Scientist: What surface does this minibinder cover on its target, a surface layer protein A domain-containing protein from Bacillota?

The target sequence is: MKKLAILTLTFLALTGSAYAVNIGDLENARGYSYMYRMNGQQYYADNRVIVRAGEGNNYEIIAKTYSHQGAMYYMTEYINHYYFNQDADTIYWTQDEINLIDARTGQILRRNIKKNPKLKELKPDTYGYMQAIYSKNMAIAAGQLKEVSN

The starting binder is: IDVSFLDDEDDSDELLSALVMAAADRRRRAGDDSGEPVRLTVRIYDQDQNKRPEAIVYAESLVEVPAVDSIDPEDVPASLRDLARAILRSALAQ

The predicted pose of the binder on its target:
């Protein structure tokens, strides 16, 4: 007889190991979108996001983004936390993880979990703000948030 | 290399990892197994300050990165950790 915990662990391990993101996925696969280029780096977003309720009408969106420069062997994965304050019409963010990934295979080469991620406001005329709004639109498209009219 | 996620002295581990990986990438692409240091130009900018169409660059440094066996901050030579810290401190002072 095999214990359920053994089966559960095996299933989780297989599921986790089967889902690596490489540069080909970012450029060609559904579910990822090219965002912008800055300082020779190209930035991409995973269109799948996590939404968490905050106080009142506020909410948090957790979204993965990626950057890759030229023909570099590696790319960078960012775990971004966007905090939307609907009453103040402001967006704050942190980047909680910054991981180095083999661009060809998708293998995580180094996981860097920030000890003290800084909470910073995103100004409307920045690429960071545009990225936060894109993540919000993905959440709305997925039915995780309601579209709000002006 | 261009690095955009550094906004605090506590981010020196992330800069260190980026330096080591960029140097290893340069060696790999060149087929270089000599163990000699790699010279990198490092530009630091802040993603939340980046306006379209151009980014604001806080600092630009030319650094020599020695060969190391690990990108784990605890496993690399103290001199390289000190270098990453000094670069970041200088960038943030601007």
């Amino acid at each position: 007889m095999k214990k359920l915990a053994i089966l559960t662990l095996t299933f989780l391990a297989l599921t986790g190991s089967a889902y690596a993101v490489n540069i080909g996925d970012l450029e060609n696969a559904r579910g990822y979108s090219y965002m912008y280029r800055m300082n020779g780096q190209q930035y991409y977003a995973d269109n799948r996001v996590i939404v968490r309720a905050g106080e009142g009408n506020n909410y948090e969106i957790i979204a993965k983004t990626y950057s890759h420069q030229g023909a570099m062997y590696y790319m960078t994965e960012y775990i971004n936390h966007y905090y939307f304050n609907q009453d103040a019409d402001t967006i704050y963010w942190t980047q909680d993880e910054i991981n180095l990934i083999d661009a060809r295979t998708g293998q995580i080469l180094r996981r860097n979990i920030k000890k003290n991620p800084k909470l910073k406001e995103l100004k409307p005329d920045t690429y960071g703000y545009m990225q936060a709004i894109y993540s919000k639109n993905m959440a709305i498209a997925a039915g995780q948030l309601k579209e709000v009219s002006n | 290399i261009d690095v955009s996620f550094l906004d605090d002295e506590d981010d020196s581990d992330e800069l260190l990892s980026a330096l080591v990986m960029a140097a290893a990438d340069r060696r790999r692409r060149a087929g270089d197994d000599s163990g000699e240091p790699v010279r990198l130009t490092v530009r630091i900018y802040d993603q939340d300050q980046n306006k379209r169409p151009e980014a604001i660059v806080y600092a630009e440094s030319l650094v020599e990165v020695p060969a190391v066996d690990s990108i784990d901050p605890e496993d690399v030579p103290a001199s390289l950790r000190d270098l990453a810290r000094a670069i970041l401190r200088s960038a943030l002072a601007q």

Colleague: The site spans several strands, their neighboring loops and part of a helix, mixing aromatic and aliphatic side chains with polar ones. The structures and effects on binding all come from a prediction model, so they are presumably sensible guesses, but none is measured.

Scientist: What does Pro53Gly do in the first round?

Colleague: Binder Pro53 lies in a loop, with unknown contacts because the starting design has no reliable placement on the target. Predicted binding is reduced. The variant's placement is also uncertain, though glycine may make the loop too flexible.

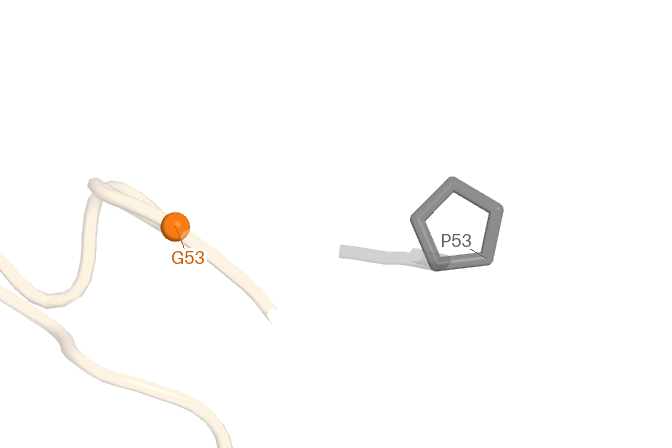
Pro53Gly is overlaid on the new pose, with the old side chain gray and the new orange; target residues, otherwise blue, are too distant to appear. Here and below, any dashes link polar atoms that lie close in one sampled model; some don't hold up in repeat predictions, and the text doesn't count them.

Scientist: And Asp46His together with Pro53Lys?

Colleague: Neither loop residue has dependable contacts beforehand. The pair is predicted to weaken binding. The pose remains unsettled, and neither substitution can be singled out.

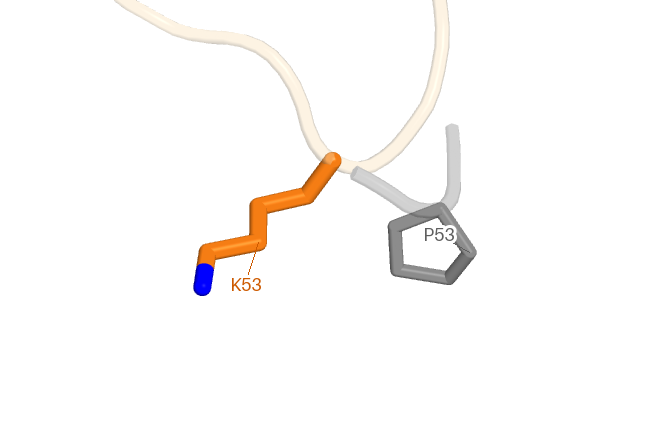
Pro53Lys is shown with the old binder superimposed and no target residue nearby.

Scientist: What about Tyr45Arg?

Colleague: This replaces an aromatic loop residue whose partners are unclear. The predicted effect is negative. Losing the ring or adding a charge could be responsible, but there is no trustworthy pose to consult.

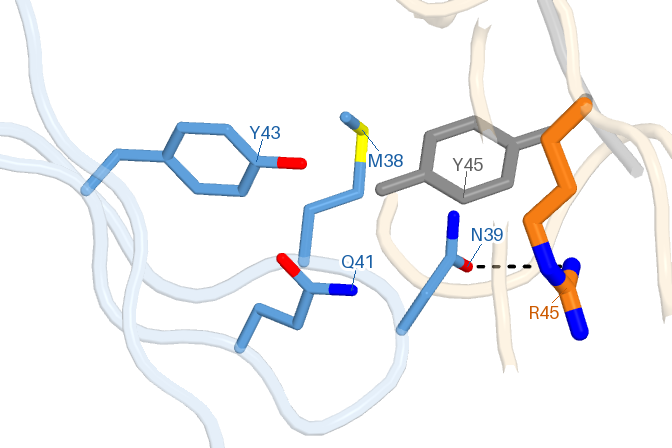
Tyr45Arg appears beside target Met38, Asn39, Gln41 and Tyr43.

Scientist: How do Asp25Lys and Arg52Ala fare together?

Colleague: Asp25 is in the binder's first helix and Arg52 in a loop, both without assignable contacts. The combination is predicted to destabilize the complex. With placement still doubtful, the cause is unknown.

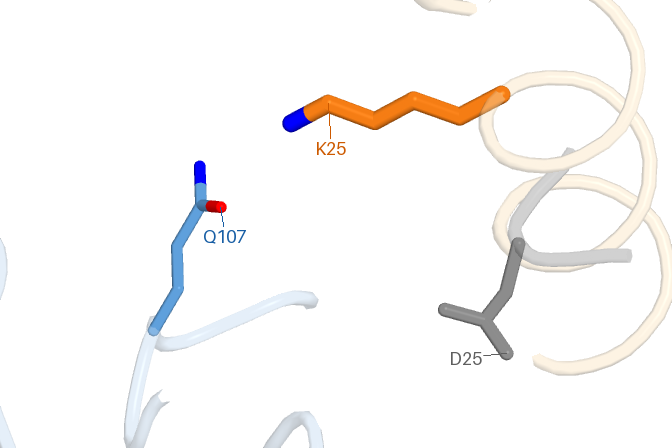
Asp25Lys is overlaid on the new pose near target Gln107.

Scientist: And Asp11Thr?

Colleague: It removes a charge from the first helix, where Asp11 has no established partner. Predicted binding is reduced, and the uncertain pose offers no explanation. The starting design remains the parent sequence, the best so far, on which each round builds.

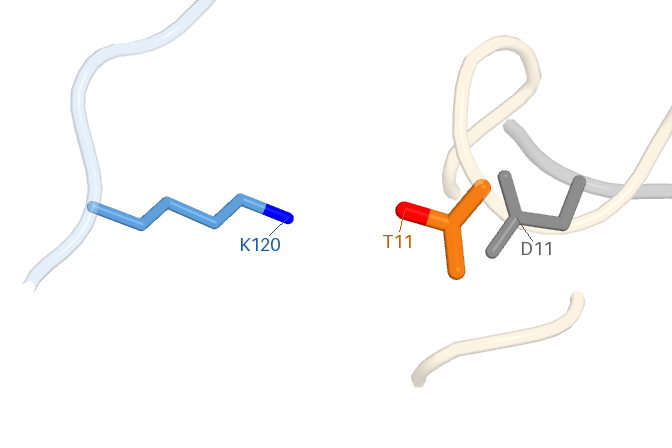
Asp11Thr is overlaid on the new pose near target Lys120.

Scientist: What happens with Arg52Pro?

Colleague: Again, the loop arginine has no contacts to rely on. Predicted binding is improved, and Pro52 enters the parent sequence. The binder now has a credible pose, with the proline against target Tyr127. Proline restricts the backbone and offers a nonpolar ring to the aromatic side chain, and either feature may help.

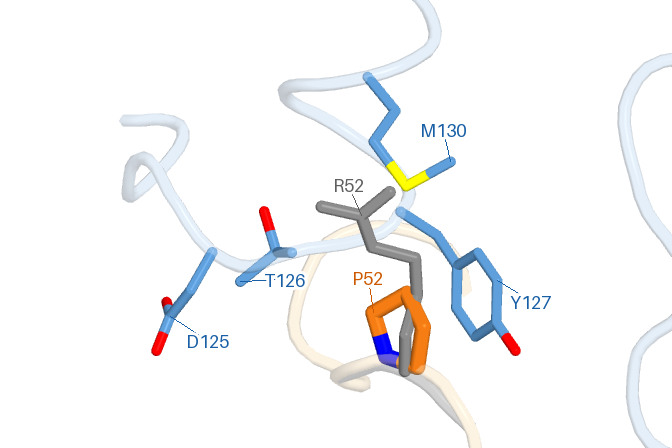
Arg52Pro is shown with target Asp125, Thr126, Tyr127 and Met130.

Scientist: What does Ala55Asp do on that background?

Colleague: Binder Ala55, in a loop, rests against target Met38. Predicted binding is essentially unchanged, so alanine stays. Aspartate instead touches target Asn39 and hydrogen-bonds to its backbone. Contacts elsewhere come and go, including a lost hydrogen bond from binder Asp48 to target Trp93, so the changes may cancel.

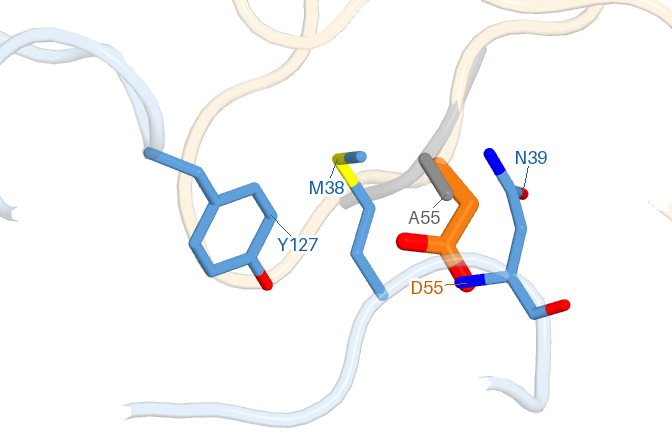
Ala55Asp appears with target Met38, Asn39 and Tyr127.

Scientist: And Glu14Phe?

Colleague: Glu14, on the first helix, lies against target Ile98 and Asn112. This substitution is predicted to strengthen binding and is carried forward. Phenylalanine keeps those partners and also reaches target Thr76, Asn99 and Leu100, while binder Asp11 gains a hydrogen bond to target Asn112. This partly hydrophobic patch probably suits an aromatic ring better than a carboxylate.

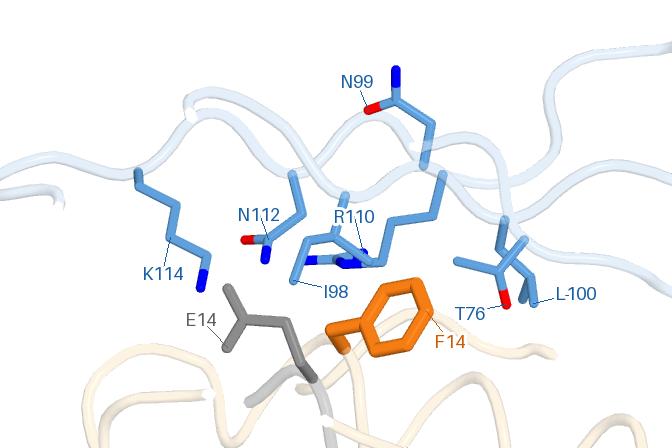
Glu14Phe is shown among target residues including Thr76, Ile98, Asn99, Leu100 and Asn112.

Scientist: How about Leu6Lys?

Colleague: Leu6 is a loop residue with no persistent target contact. The predicted effect is negative. Lysine finds no regular partner either, and the salt bridge from binder Asp7 to target Lys114 disappears, as does the contact of binder Phe14 with target Thr76. That suggests an indirect effect through loop shape.

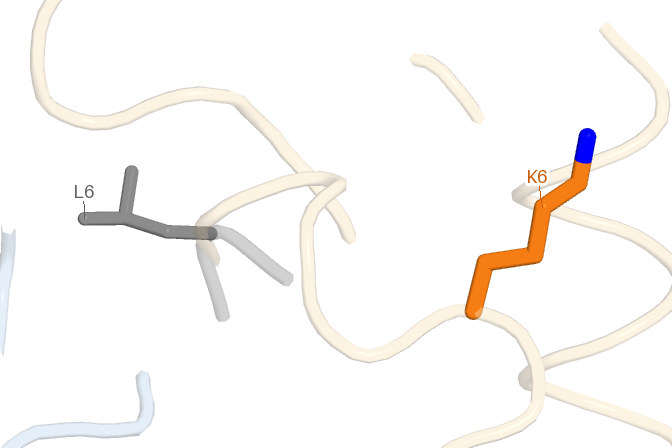
Leu6Lys is overlaid on the new pose, with no target residue in range.

Scientist: What about Glu54Lys?

Colleague: This loop glutamate only grazes target Met38 and Tyr127. Reversing its charge is predicted to weaken binding. Lysine makes no lasting contact, and among other shifts, binder Tyr45 loses its hydrogen bond to target Tyr43. The new charge may disturb how the loop sits.

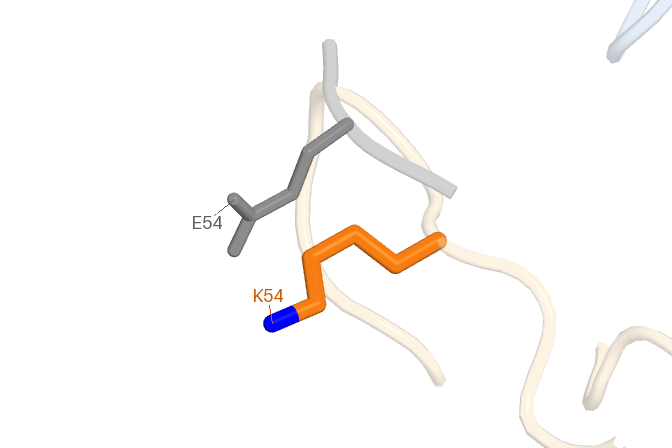
Glu54Lys appears with the old binder superimposed and no target residue close enough to draw.

Scientist: And Asp46Ile?

Colleague: In the parent sequence, this loop aspartate forms a salt bridge with target Lys120. Predicted binding is reduced. Isoleucine has no consistent partner, and binder Tyr45 and Gln47 both lose contact with target Met38. The charge pair plausibly helps hold this stretch in place.

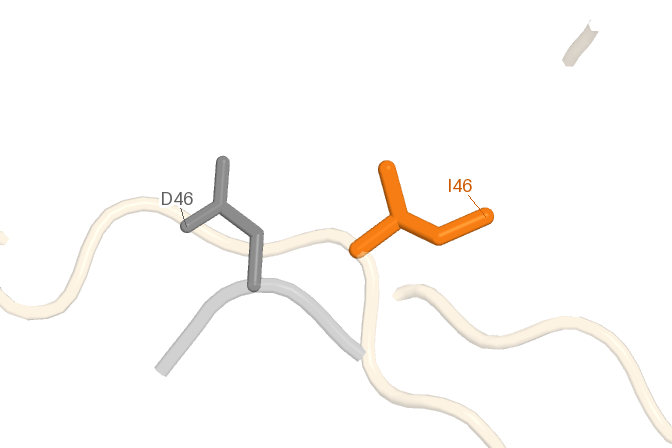
Asp46Ile is overlaid on the new pose, without any nearby target residue.

Scientist: What comes of Ile1Tyr with Ala55Asn?

Colleague: Ile1, on the binder's first strand, brushes target Met72 and Tyr74, while Ala55 lightly touches target Met38 and Asn39. The predicted effect is about neutral, and neither is kept. Tyrosine leans on target Tyr74 and asparagine hydrogen-bonds to the target's Asn39 backbone, but binder Arg29 lets go of target Ala71, perhaps offsetting those gains.

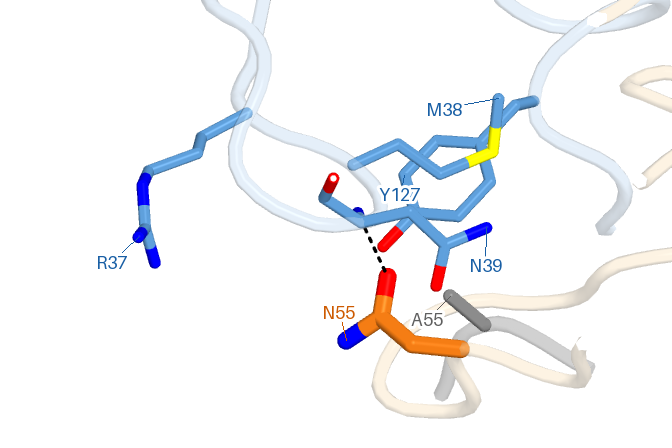
Ala55Asn is shown with target Arg37, Met38, Asn39 and Tyr127.

Scientist: And Phe5Gly?

Colleague: Phe5 is in a loop and has no sustained contact with the target. Predicted binding is greatly improved, and Gly5 joins the parent sequence. Its backbone hydrogen-bonds to target Lys114. Elsewhere, binder Gln47 settles against target Trp93, while binder Asp48 loses hydrogen bonds. Removing the bulky ring, or allowing backbone angles that favor glycine, may let the loop approach the target.

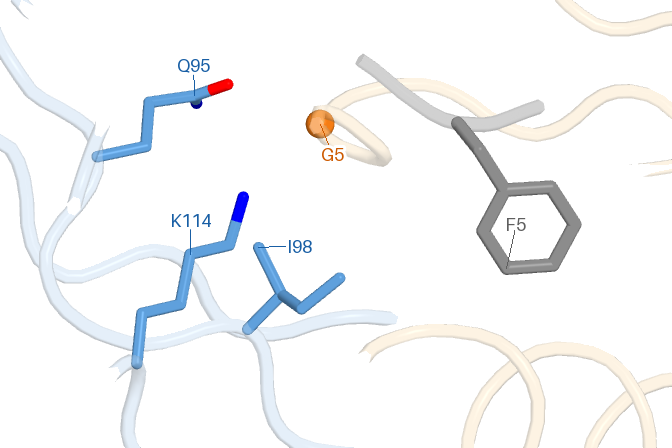
Phe5Gly is overlaid on the new pose beside target Gln95, Ile98 and Lys114.

Scientist: What about Asp2Gln combined with Ala55Asp?

Colleague: Asp2, on the first strand, touches target Asn39, hydrogen-bonds to target Gln69 and makes a backbone hydrogen bond to target Gln41. Ala55 just reaches target Asn39. The pair is predicted to stabilize the complex, and both are kept. Gln2 retains only the Asn39 contact, while Asp55 lies against that same residue and hydrogen-bonds to its backbone. That bond may help, but this round cannot separate the substitutions.

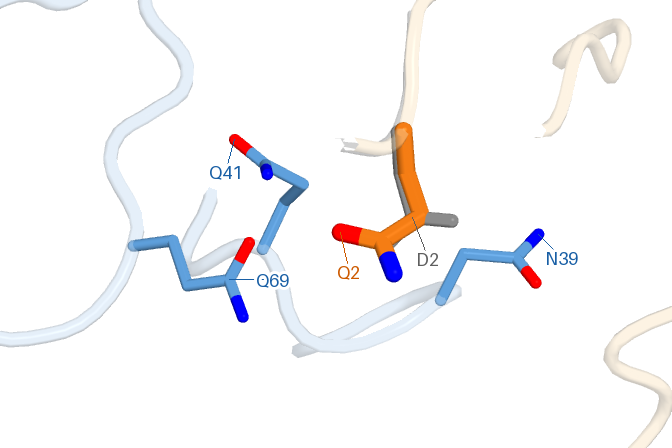
Asp2Gln appears with target Asn39, Gln41 and Gln69.

Scientist: What does the reversal, Gln2Asp, do alone?

Colleague: Gln2 starts against target Asn39. Predicted binding is about the same, so glutamine stays. Aspartate makes the same contact. This points toward Asp55 as the source of the preceding gain, although its earlier neutral result suggests that any benefit depends on the surrounding sequence.

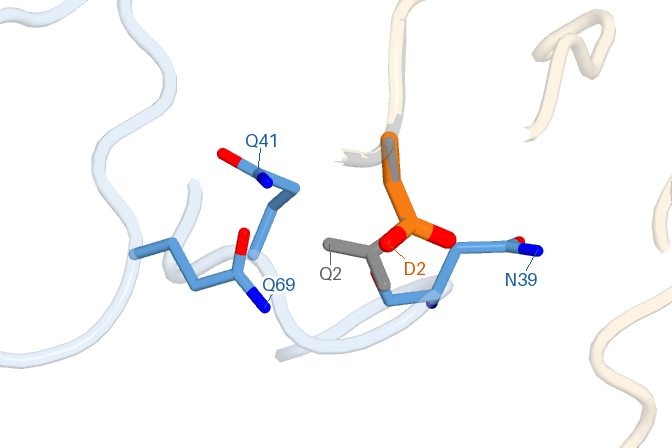
Gln2Asp is shown beside target Asn39, Gln41 and Gln69.

Scientist: And Asp25Glu with Pro52Phe?

Colleague: Binder Asp25 hydrogen-bonds to the backbone of target Tyr73, and Pro52 nestles against target Thr126, Tyr127 and Met130. The pair leaves predicted binding essentially unchanged and is not adopted. Glutamate keeps the hydrogen bond and reaches target Met72. Phenylalanine still meets Tyr127 and Met130, and its backbone bonds to that of target Asp125. Each seems to fill much of its predecessor's role, though opposing effects could be hidden.

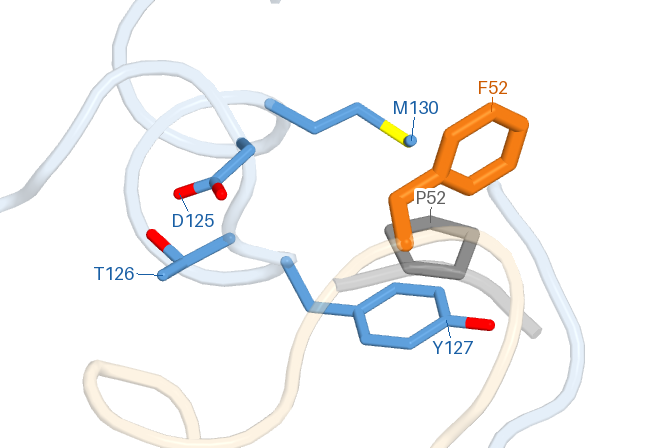
Pro52Phe appears with target Asp125, Thr126, Tyr127 and Met130.

Scientist: How does Asp25Gln fare?

Colleague: It removes the charge from the helix residue bonded to the target's Tyr73 backbone. The predicted effect is roughly neutral, so aspartate remains. Glutamine hydrogen-bonds to the backbones of target Ala71 and Tyr73 and touches Met72, while binder Ala22 loses contact with target Tyr74. Hydrogen bonding may matter more here than negative charge.

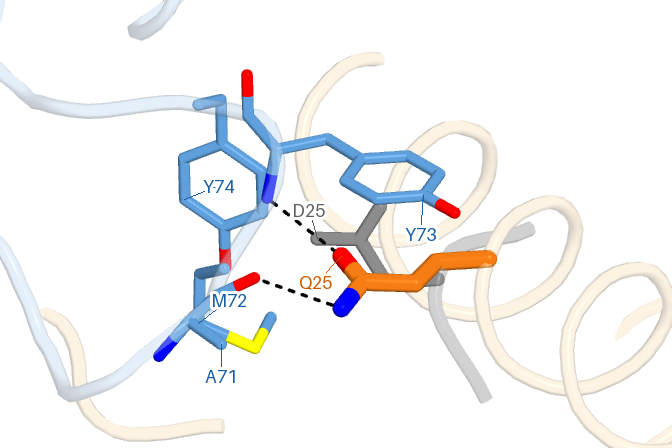
Asp25Gln is shown with target Ala71, Met72, Tyr73 and Tyr74.

Scientist: Which design ranks highest overall?

Colleague: The one carrying Asp2Gln, Phe5Gly, Glu14Phe, Arg52Pro and Ala55Asp. Its predicted binding is greatly improved over the start, and its interface is modelled with confidence.

Its sequence is: IQVSGLDDEDDSDFLLSALVMAAADRRRRAGDDSGEPVRLTVRIYDQDQNKPPEDIVYAESLVEVPAVDSIDPEDVPASLRDLARAILRSALAQ

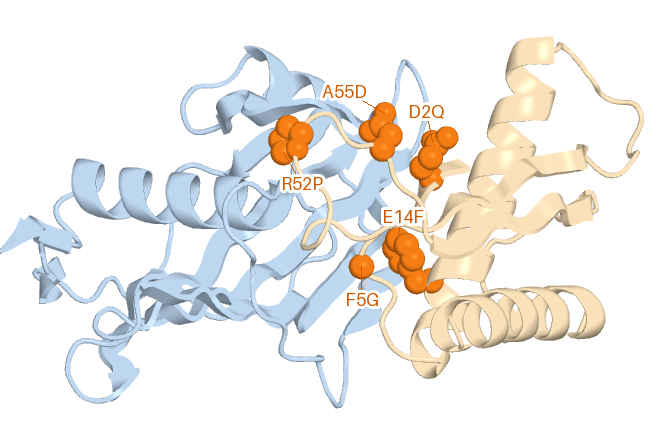
The whole final complex shows the target in pale blue and the binder in pale orange, with side chains that differ from the start as orange spheres.

Scientist: So what does this target want from a binder?

Colleague: The predictions favor an aromatic ring at binder position 14, against target Ile98 and Leu100, and glycine at position 5, whose backbone meets target Lys114. Binder Asp7 and Asp11 form salt bridges with that lysine. They also favor proline at position 52 against target Tyr127, though phenylalanine is tolerated alongside Glu25.

Binder Tyr45 and Gln47 cover target Met38 and Tyr43. Position 25 accepts an acid or amide that hydrogen-bonds to the target's Tyr73 backbone. Aspartate at 55 may help at target Asn39, depending on context, while position 2 takes aspartate or glutamine.

The predictions disfavor arginine at 45, isoleucine at 46, threonine at 11, glycine at 53, and lysine at 6 or 54, although the results at 11, 45 and 53 come from uncertain poses. Loop residues with little direct contact still deserve care, and extra contacts alone do not ensure stronger predicted binding.